The target was a sucrose phosphatase-like domain-containing protein from Verrucomicrobiae.

Target sequence: MNLAFDIDDTITAKPDLFAGLSSALGVKKVLIVSSRGNSEESRRLTLAELENYGIRHSGLYLLEDGQEARNRCPHLDLNWYKKYLWQKVEICQREKIDVVFEDDEKVIALFHRFAPEILVMQVRQGRGDRP

Starting minibinder sequence: NRRVIVAAFALVIALLRFLEESDPKSSEAYRDIFDMARQLFRRIRERSDDPRVRRLVEIAEERLEELERRR

A model of the two together, with the target as the first chain:
């Protein structure tokens, strides 16, 4: 079974859960797919954070920003921001992901629309996460 | 539907094994696992009326409840 994890408000919301899942029996590939910046510094800091959480992963995808990345999106009806987020769907389809864990309703909607074959699990914050 | 149902069962099995191997020192982490497993059972029931699928869900639910009682 191949899994994909978001970081912010997903791993960071429930770090012990995702650490355990990443090493669970029957879990093969674990990809981290995140809209954090894709600079070398951002990548280095992100890898360190994943290690500190104890996340076993097979690779880290940081989304590309800008017009060129968005021009690769074939769905012309998507707005500027959703064309950027669609990269998560493309990565997960190309990498044969079975289950995606995500908190962002916009990303979840993109998976429902363009990748109905992928199980999308919404990560919800508890009541203590409300201001 | 079939691929999503298979993935959902695979995830339930992974969660149940995680529960069996874990030391339950955090009630919040355990609550998250139980909540996720129940969400998966609901998703499977919504996508399938197959009696074999329903029986597998019932077996998994009984195991989850047993683990919850041992907590």
């Amino acid at each position: 079974m191949n899994l994909a994890f978001d970081i912010d408000d997903t791993i960071t919301a429930k770090p012990d859960l995702f650490a355990g899942l990443s090493s669970a029996l029957g879990v093969k590939k674990v990809l981290i797919v995140s809209s954090r910046g894709n600079s070398e510094e951002s990548r280095r800091l992100t890898l360190a954070e994943l290690e500190n959480y104890g996340i076993r992963h097979s690779g880290l995808y940081l989304l590309e920003d800008g017009q060129e990345a968005r021009n690769r999106c074939p769905h012309l009806d998507l707005n500027w921001y959703k064309k950027y987020l669609w990269q998560k769907v493309e990565i997960c389809q190309r990498e044969k992901i079975d289950v995606v864990f995500e908190d962002d309703e916009k990303v979840i909607a993109l998976f429902h629309r363009f990748a109905p074959e992928i199980l999308v699990m919404q990560v919800r914050q508890g009541r203590g996460d409300r201001p | 539907n079939r691929r999503v149902i298979v993935a959902a069962f695979a995830l339930v099995i992974a969660l149940l094994r995680f529960l069996e191997e874990s030391d339950p020192k955090s009630s919040e982490a355990y609550r998250d696992i139980f909540d996720m497993a129940r969400q998966l059972f609901r998703r499977i029931r919504e996508r399938s009326d197959d009696p074999r699928v329903r029986r597998l869900v019932e077996i998994a639910e009984e195991r989850l409840e047993e683990l919850e009682r041992r907590r």

All structures and binding outcomes described here were predicted by computation, and none was measured in an assay.

The first design carried R3K+D32E+M36I. In the starting binder, Arg3 on helix 1 lay against target Glu117, while on helix 2 Asp32 formed a salt bridge with target Lys14 and Met36 rested on target Phe101. The design ranked far worse and could not be placed reliably on the target. Each swap preserved charge or hydrophobicity, suggesting that side-chain shape mattered at one or more of these sites.

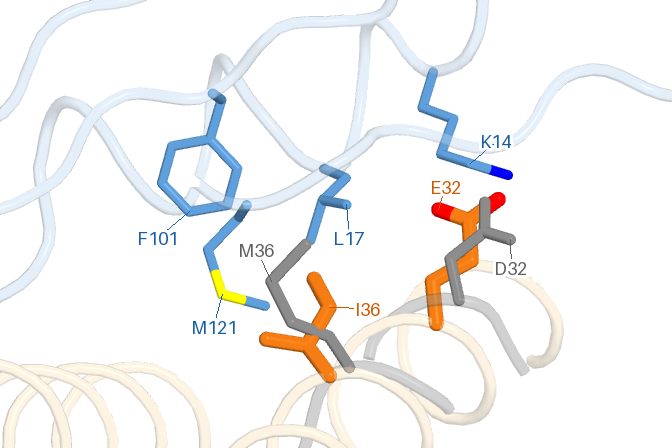
D32E+M36I near target Lys14 and Phe101, with old side chains in gray, new ones in orange and target residues in blue. These views use one predicted model apiece and draw its polar contacts as dashes; a bond that most other predictions lack is treated as absent in the text.

A7L+F18H+M36G, also made from the start, changed binder residues that touched target Leu119 (Ala7), Leu17 and Gly20 (Phe18), and Phe101 (Met36). The predicted loss was large, and no credible binding arrangement emerged. Crowding at position 7, added polarity at 18 or a helix-loosening glycine at 36 could each have contributed.

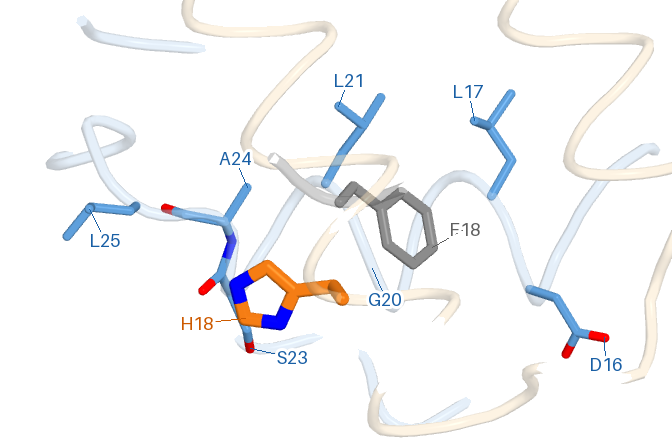
F18H, overlaid on the earlier design's pose, near target Leu17, Gly20 and Leu21.

A29E replaced a helix 2 alanine that grazed target Asp16. It came out behind in the prediction. Glu29 found no lasting partner, and binder Arg3 and Arg17 lost their contacts with target Glu117 and Leu25. Repulsion between the new carboxylate and that of Asp16 was a plausible cause.

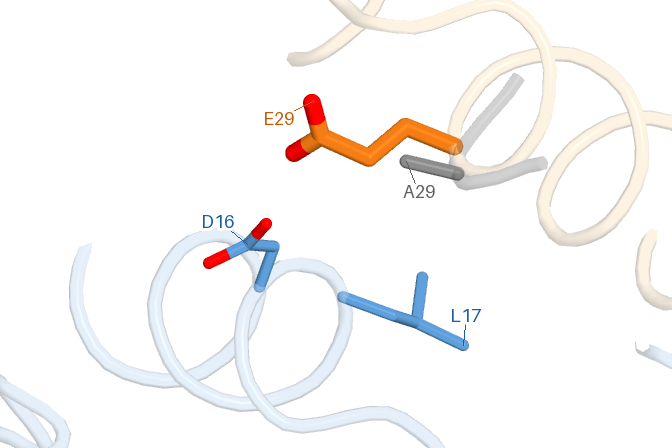
A29E beside target Asp16 and Leu17.

In A10P+F18L+I33M, the original Ala10 touched target Met1, Phe18 covered target Leu17 and Gly20, and Ile33 met that same leucine. The ranking hardly moved, so the start remained the current lead. Pro10 and Met33 kept their predecessors' partners, while Leu18 lay against target Gly20 and Leu21. Because proline tends to strain a helix, opposing effects may have cancelled.

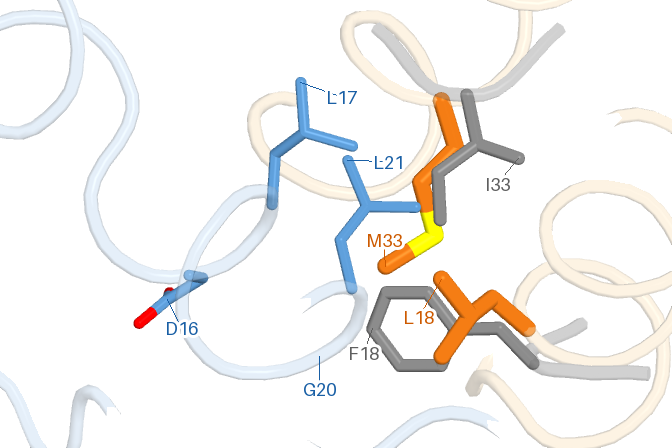
F18L+I33M near target Leu17, Gly20 and Leu21.

A8V+A14P+R17V altered helix 1, where Ala8 brushed target Leu119, Ala14 sat lightly against target Met1, Ala24, Leu25 and Val27, and Arg17 leaned on target Leu25. It was predicted to weaken binding greatly, and its position on the target was uncertain. Proline, which cannot donate a backbone hydrogen bond, may have disrupted the helix here, although the earlier design containing Pro10 had held its rank.

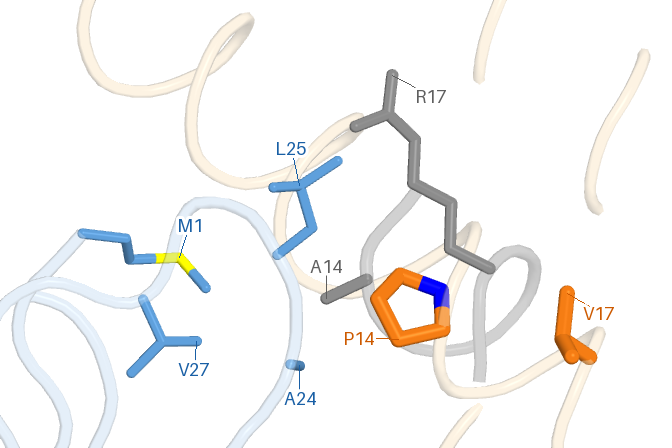
A14P+R17V near target Met1, Ala24, Leu25 and Val27.

V4A shortened a helix 1 valine nestled against target Glu117 and Leu119. The swap was predicted to be harmful. Alanine only skimmed those residues, and new hydrogen bonds from binder Arg3 and Arg47 to the target backbone did not compensate. Valine's branched side chain probably filled space that a methyl group could not.

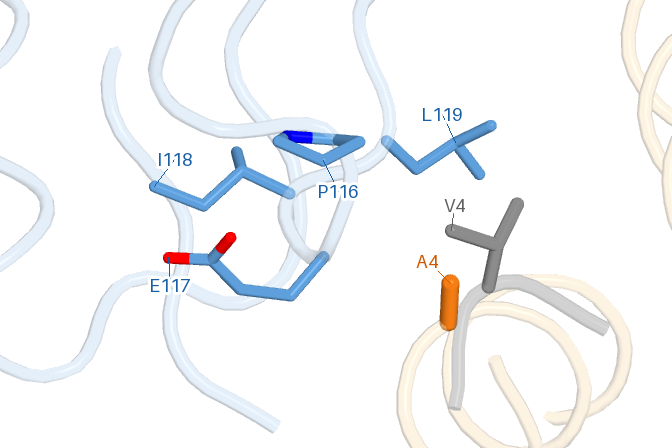
V4A beside target Glu117 and Leu119.

F18L alone exchanged the helix 1 ring lying over target Leu17 and Gly20 for leucine. This design came out ahead in the prediction and became the current lead. Leu18 settled against target Gly20, Leu21 and Ala24, suggesting that it fitted this helical surface better than a broad, flat ring. Binder Arg47 gained a hydrogen bond to the backbone of target Pro116, while binder Arg3 lost its contact with target Glu117 and Arg43 its hydrogen bond to target Val120.

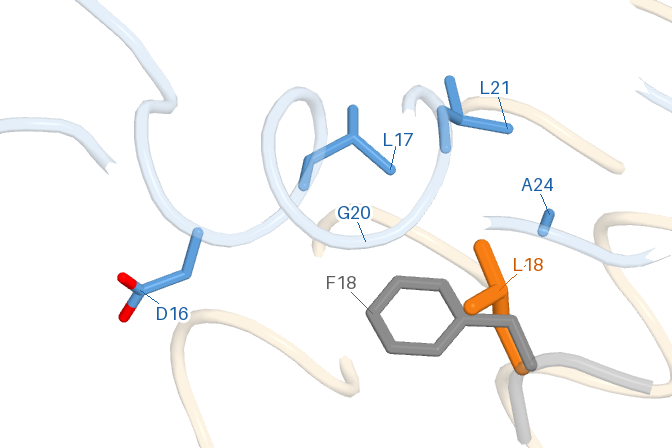
F18L among target Leu17, Gly20, Leu21 and Ala24.

V4A+A14G+R71K was built on that lead. Binder Val4 contacted target Glu117 and Leu119, Ala14 grazed target Met1, Ala24 and Leu25, and the terminal Arg71 had no stable partner. The design ranked worse. Ala4 again made only glancing contact, Gly14 no longer reached Met1, and binder Leu11 traded target Phe101 for Val99. The loss agreed with that of V4A alone, though glycine might also have loosened the helix.

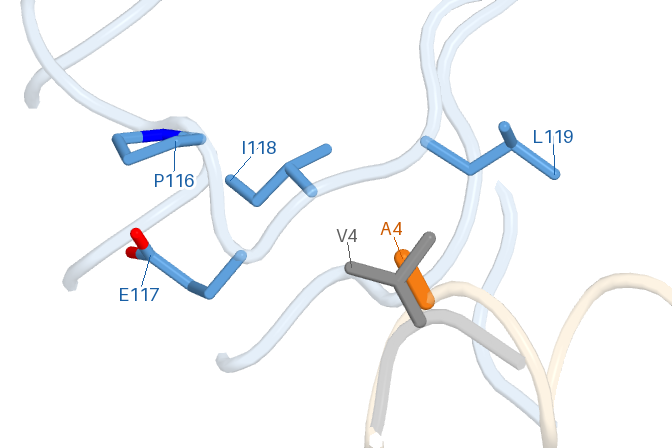
V4A near target Pro116, Glu117, Ile118 and Leu119.

L56R put a charge on helix 3, replacing a leucine with no persistent target contact. It was predicted to be harmless but brought no gain and was not kept. Arg56 likewise stayed clear of the target, which probably explained the tolerance.

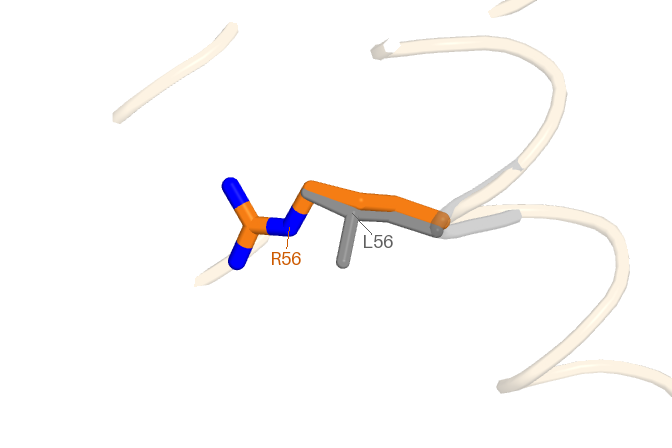
L56R, with no target residue near enough to be drawn.

D23L+R47L+E58D changed binder Asp23 in a loop and Glu58 on helix 3, neither in steady contact, along with Arg47 on helix 2, which hydrogen-bonded to the backbone of target Pro116. The result was a predicted gain, and all three swaps joined F18L in the current lead. None of the new residues engaged the target consistently. Elsewhere, binder Ser26 formed a hydrogen bond with target Asp16, Arg3 returned to target Glu117, and Arg43 regained the backbone of target Val120. The benefit may have been indirect and could not be assigned to one swap.

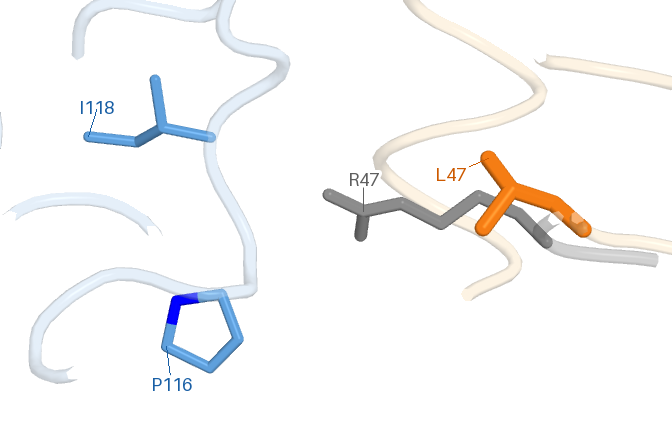
R47L near target Pro116 and Ile118.

R17V+L18W+M36Y followed. Binder Arg17 now only brushed target Leu25, Leu18 sat on target Gly20 and Ala24, and Met36 met target Phe101. The design fell far behind in the prediction. Val17 touched target Leu25, Trp18 spanned target Leu17, Gly20 and Leu21, and Tyr36 reached target Leu17, Phe101 and Met121. However, binder Leu11 left target Leu21, and Ser26 and Ala29 released target Asp16. The bulky rings may have propped the surfaces apart.

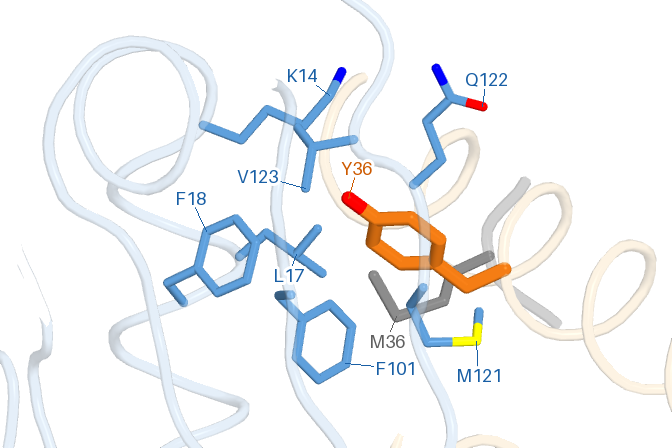
M36Y among target Leu17, Phe101 and Met121.

I33M lengthened a helix 2 side chain that, in the current lead, scarcely reached target Leu17. The prediction was essentially unchanged, and isoleucine stayed. Met33 made fuller contact with that leucine, while binder Leu15 and Leu18 replaced Leu11 against target Leu21. Hydrophobic contact seemed to have been redistributed without being improved.

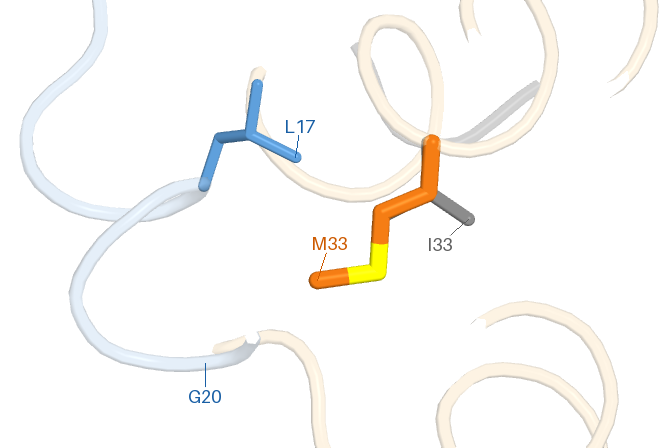
I33M beside target Leu17 and Gly20.

A14S+R17A+D32G changed binder Ala14 and Arg17, both in light contact around target Leu25, and Asp32, which touched target Leu17 and paired with target Lys14. Binding was predicted to weaken. Ser14 hydrogen-bonded to the backbone of Leu25 and Ala17 sat against that residue, but Gly32 retained only faint contacts. Losing the salt bridge, or placing glycine in a helix, may have outweighed the additions.

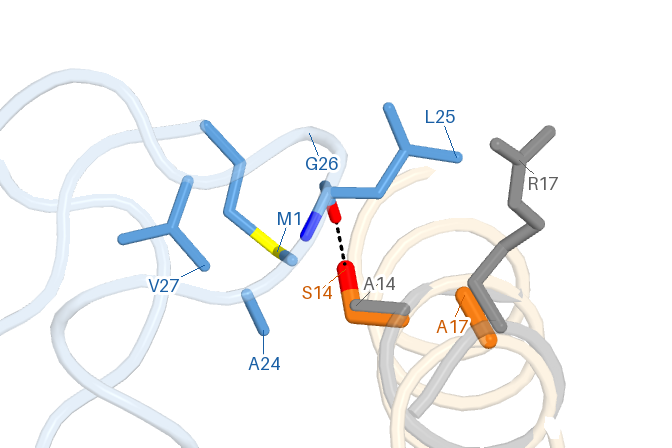
A14S+R17A near target Met1, Ala24 and Leu25.

V4H+A10E+D32S replaced the binder's valine against target Glu117 and Leu119, its alanine against target Met1, and its aspartate paired with target Lys14. A large predicted loss followed, and the binder shifted on the target. His4 hydrogen-bonded to the backbone of Glu117 but gave up Leu119, Glu10 stayed on Met1, and Ser32 touched Lys14 without a salt bridge. The lost hydrophobic contact and charge pair were both likely contributors.

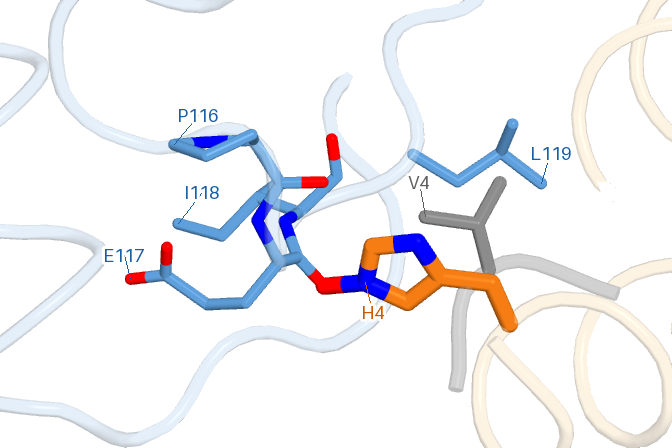
V4H beside target Glu117 and Leu119.

M36I alone replaced the helix 2 methionine resting on target Phe101. It ranked level with the current lead and was not carried forward. Ile36 contacted target Leu17 instead, as did binder Ile33, so one nonpolar contact apparently substituted for another. This made M36I a less likely sole cause of the first design's loss.

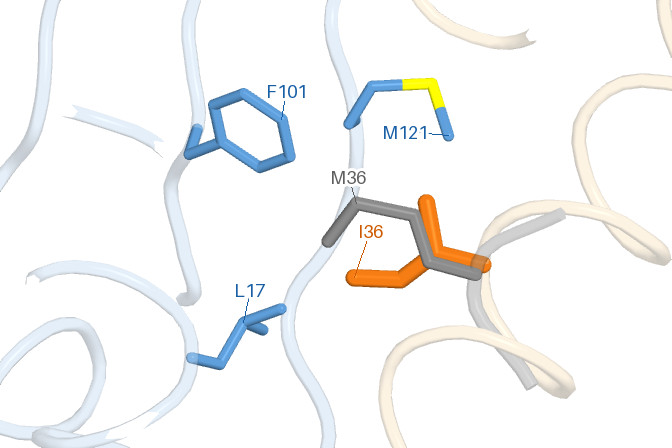
M36I among target Leu17, Phe101 and Met121.

L11I+M36R+L40A involved both contacting helices. Binder Leu11 lay among target Met1, Leu21 and Phe101, Met36 shared Phe101, and Leu40 touched target Met121. The combination was predicted to be very harmful and yielded no dependable model of the complex. A charge beside the aromatic ring, altered branching at 11 and a shortened side chain at 40 could all have spoiled this hydrophobic cluster.

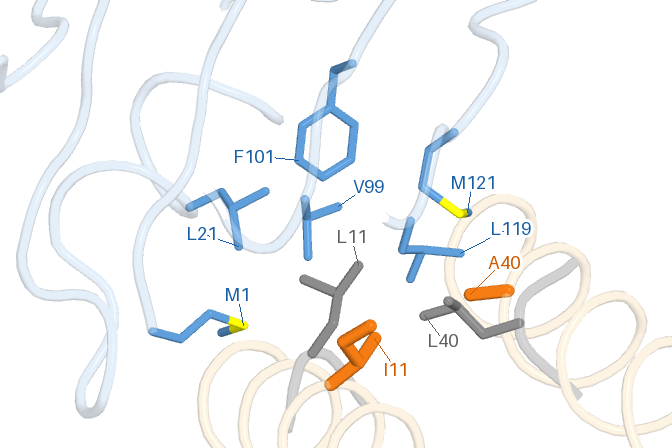
L11I+L40A, overlaid on the earlier design's pose, near target Met1, Leu21, Phe101 and Met121.

In A8Q+R17S+R43F, binder Ala8 and Arg17 had grazed target Leu119 and Leu25, respectively, while Arg43 on helix 2 lay along Leu119 and hydrogen-bonded to the backbone of target Val120. The design ranked far worse. Gln8 and Ser17 made fuller contact with their partners, but Phe43 merely skimmed target Met121. Its ring could not hydrogen-bond to the target strand, a plausible cost that was not tested separately.

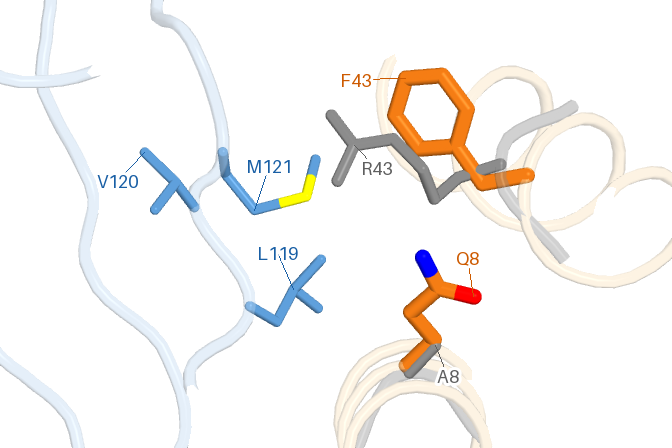
R43F+A8Q near target Leu119, Val120 and Met121.

R3K alone exchanged the helix 1 arginine lying against target Glu117. The prediction showed neither gain nor loss, and arginine was retained. Lys3 only brushed target Asp98 and Glu117, suggesting that close contact here was dispensable, at least while the positive charge remained.

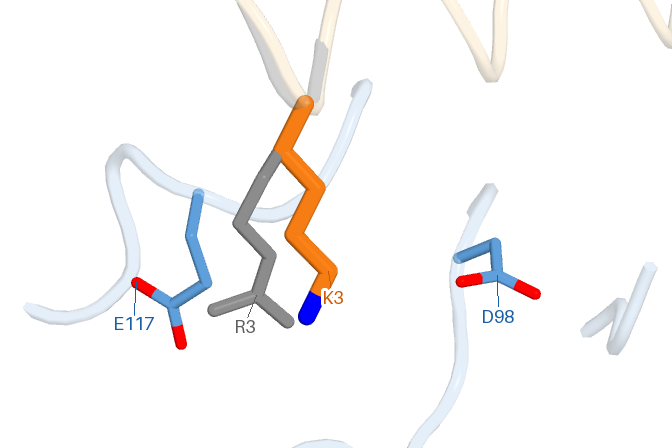
R3K near target Asp98 and Glu117.

R17K+S26T+D32E made conservative changes to binder Arg17, at the edge of target Leu25, to the loop residue Ser26, hydrogen-bonded to target Asp16, and to Asp32, paired with target Lys14. It came out far behind in the prediction. Lys17 remained peripheral, Thr26 lost the hydrogen bond, and Glu32 touched Lys14 without forming the salt bridge. Binder Ala29 also parted from Asp16. These polar contacts probably required exact geometry. D32E had also appeared in the first design, whose other swaps were individually neutral in a later background, making it a suspect although it was never isolated.

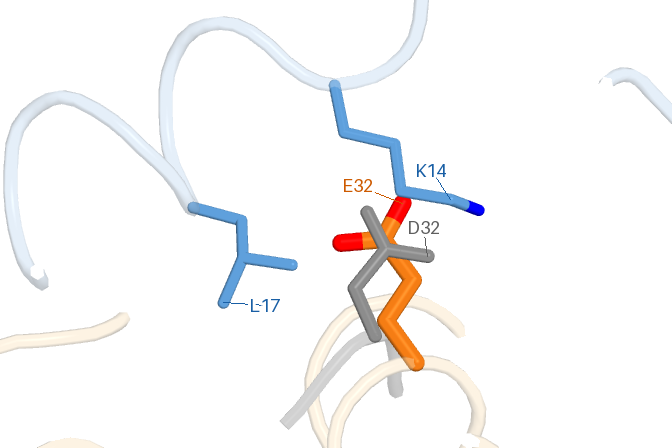
D32E beside target Lys14 and Leu17.

The best design overall carried F18L+D23L+R47L+E58D. It ranked far better than the start, and its interface was predicted with confidence.

Final sequence: NRRVIVAAFALVIALLRLLEESLPKSSEAYRDIFDMARQLFRRIRELSDDPRVRRLVDIAEERLEELERRR

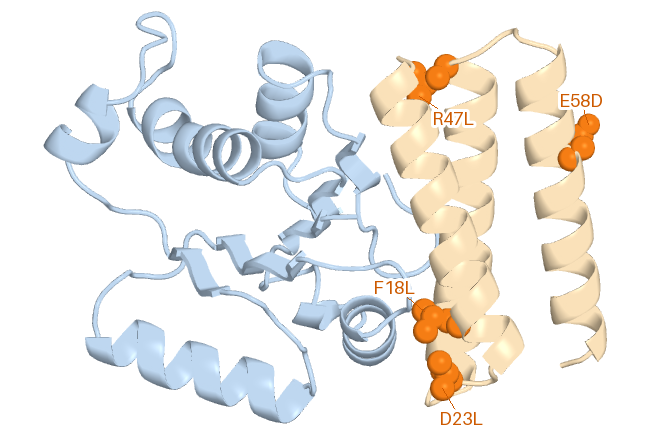
The final complex, with the target in pale blue, the binder in pale orange and side chains differing from the start as orange spheres.

Taken together, the predictions favored medium-sized nonpolar side chains over the target's hydrophobic surface. Single swaps supported binder Val4 over alanine against target Leu119, and Leu18 over phenylalanine against target Gly20 and Ala24. Binder Leu11, Met36 and Leu40 covered target Met1, Leu21, Phe101 and Met121, with isoleucine tolerated at 36. Around this core, on evidence from combined swaps only, they favored a short acid, Asp32, for target Lys14, a small hydroxyl, Ser26, for target Asp16, and a long hydrogen-bond donor, Arg43, for the backbone of target Val120. Binder positions 3, 33 and 56 accepted the swaps tried singly. The predictions disfavored glutamate at 29, next to target Asp16, as well as designs with large rings at 18 and 36, glycine or arginine at 36, proline or glycine at 14, or any tested replacement of Val4 or Asp32.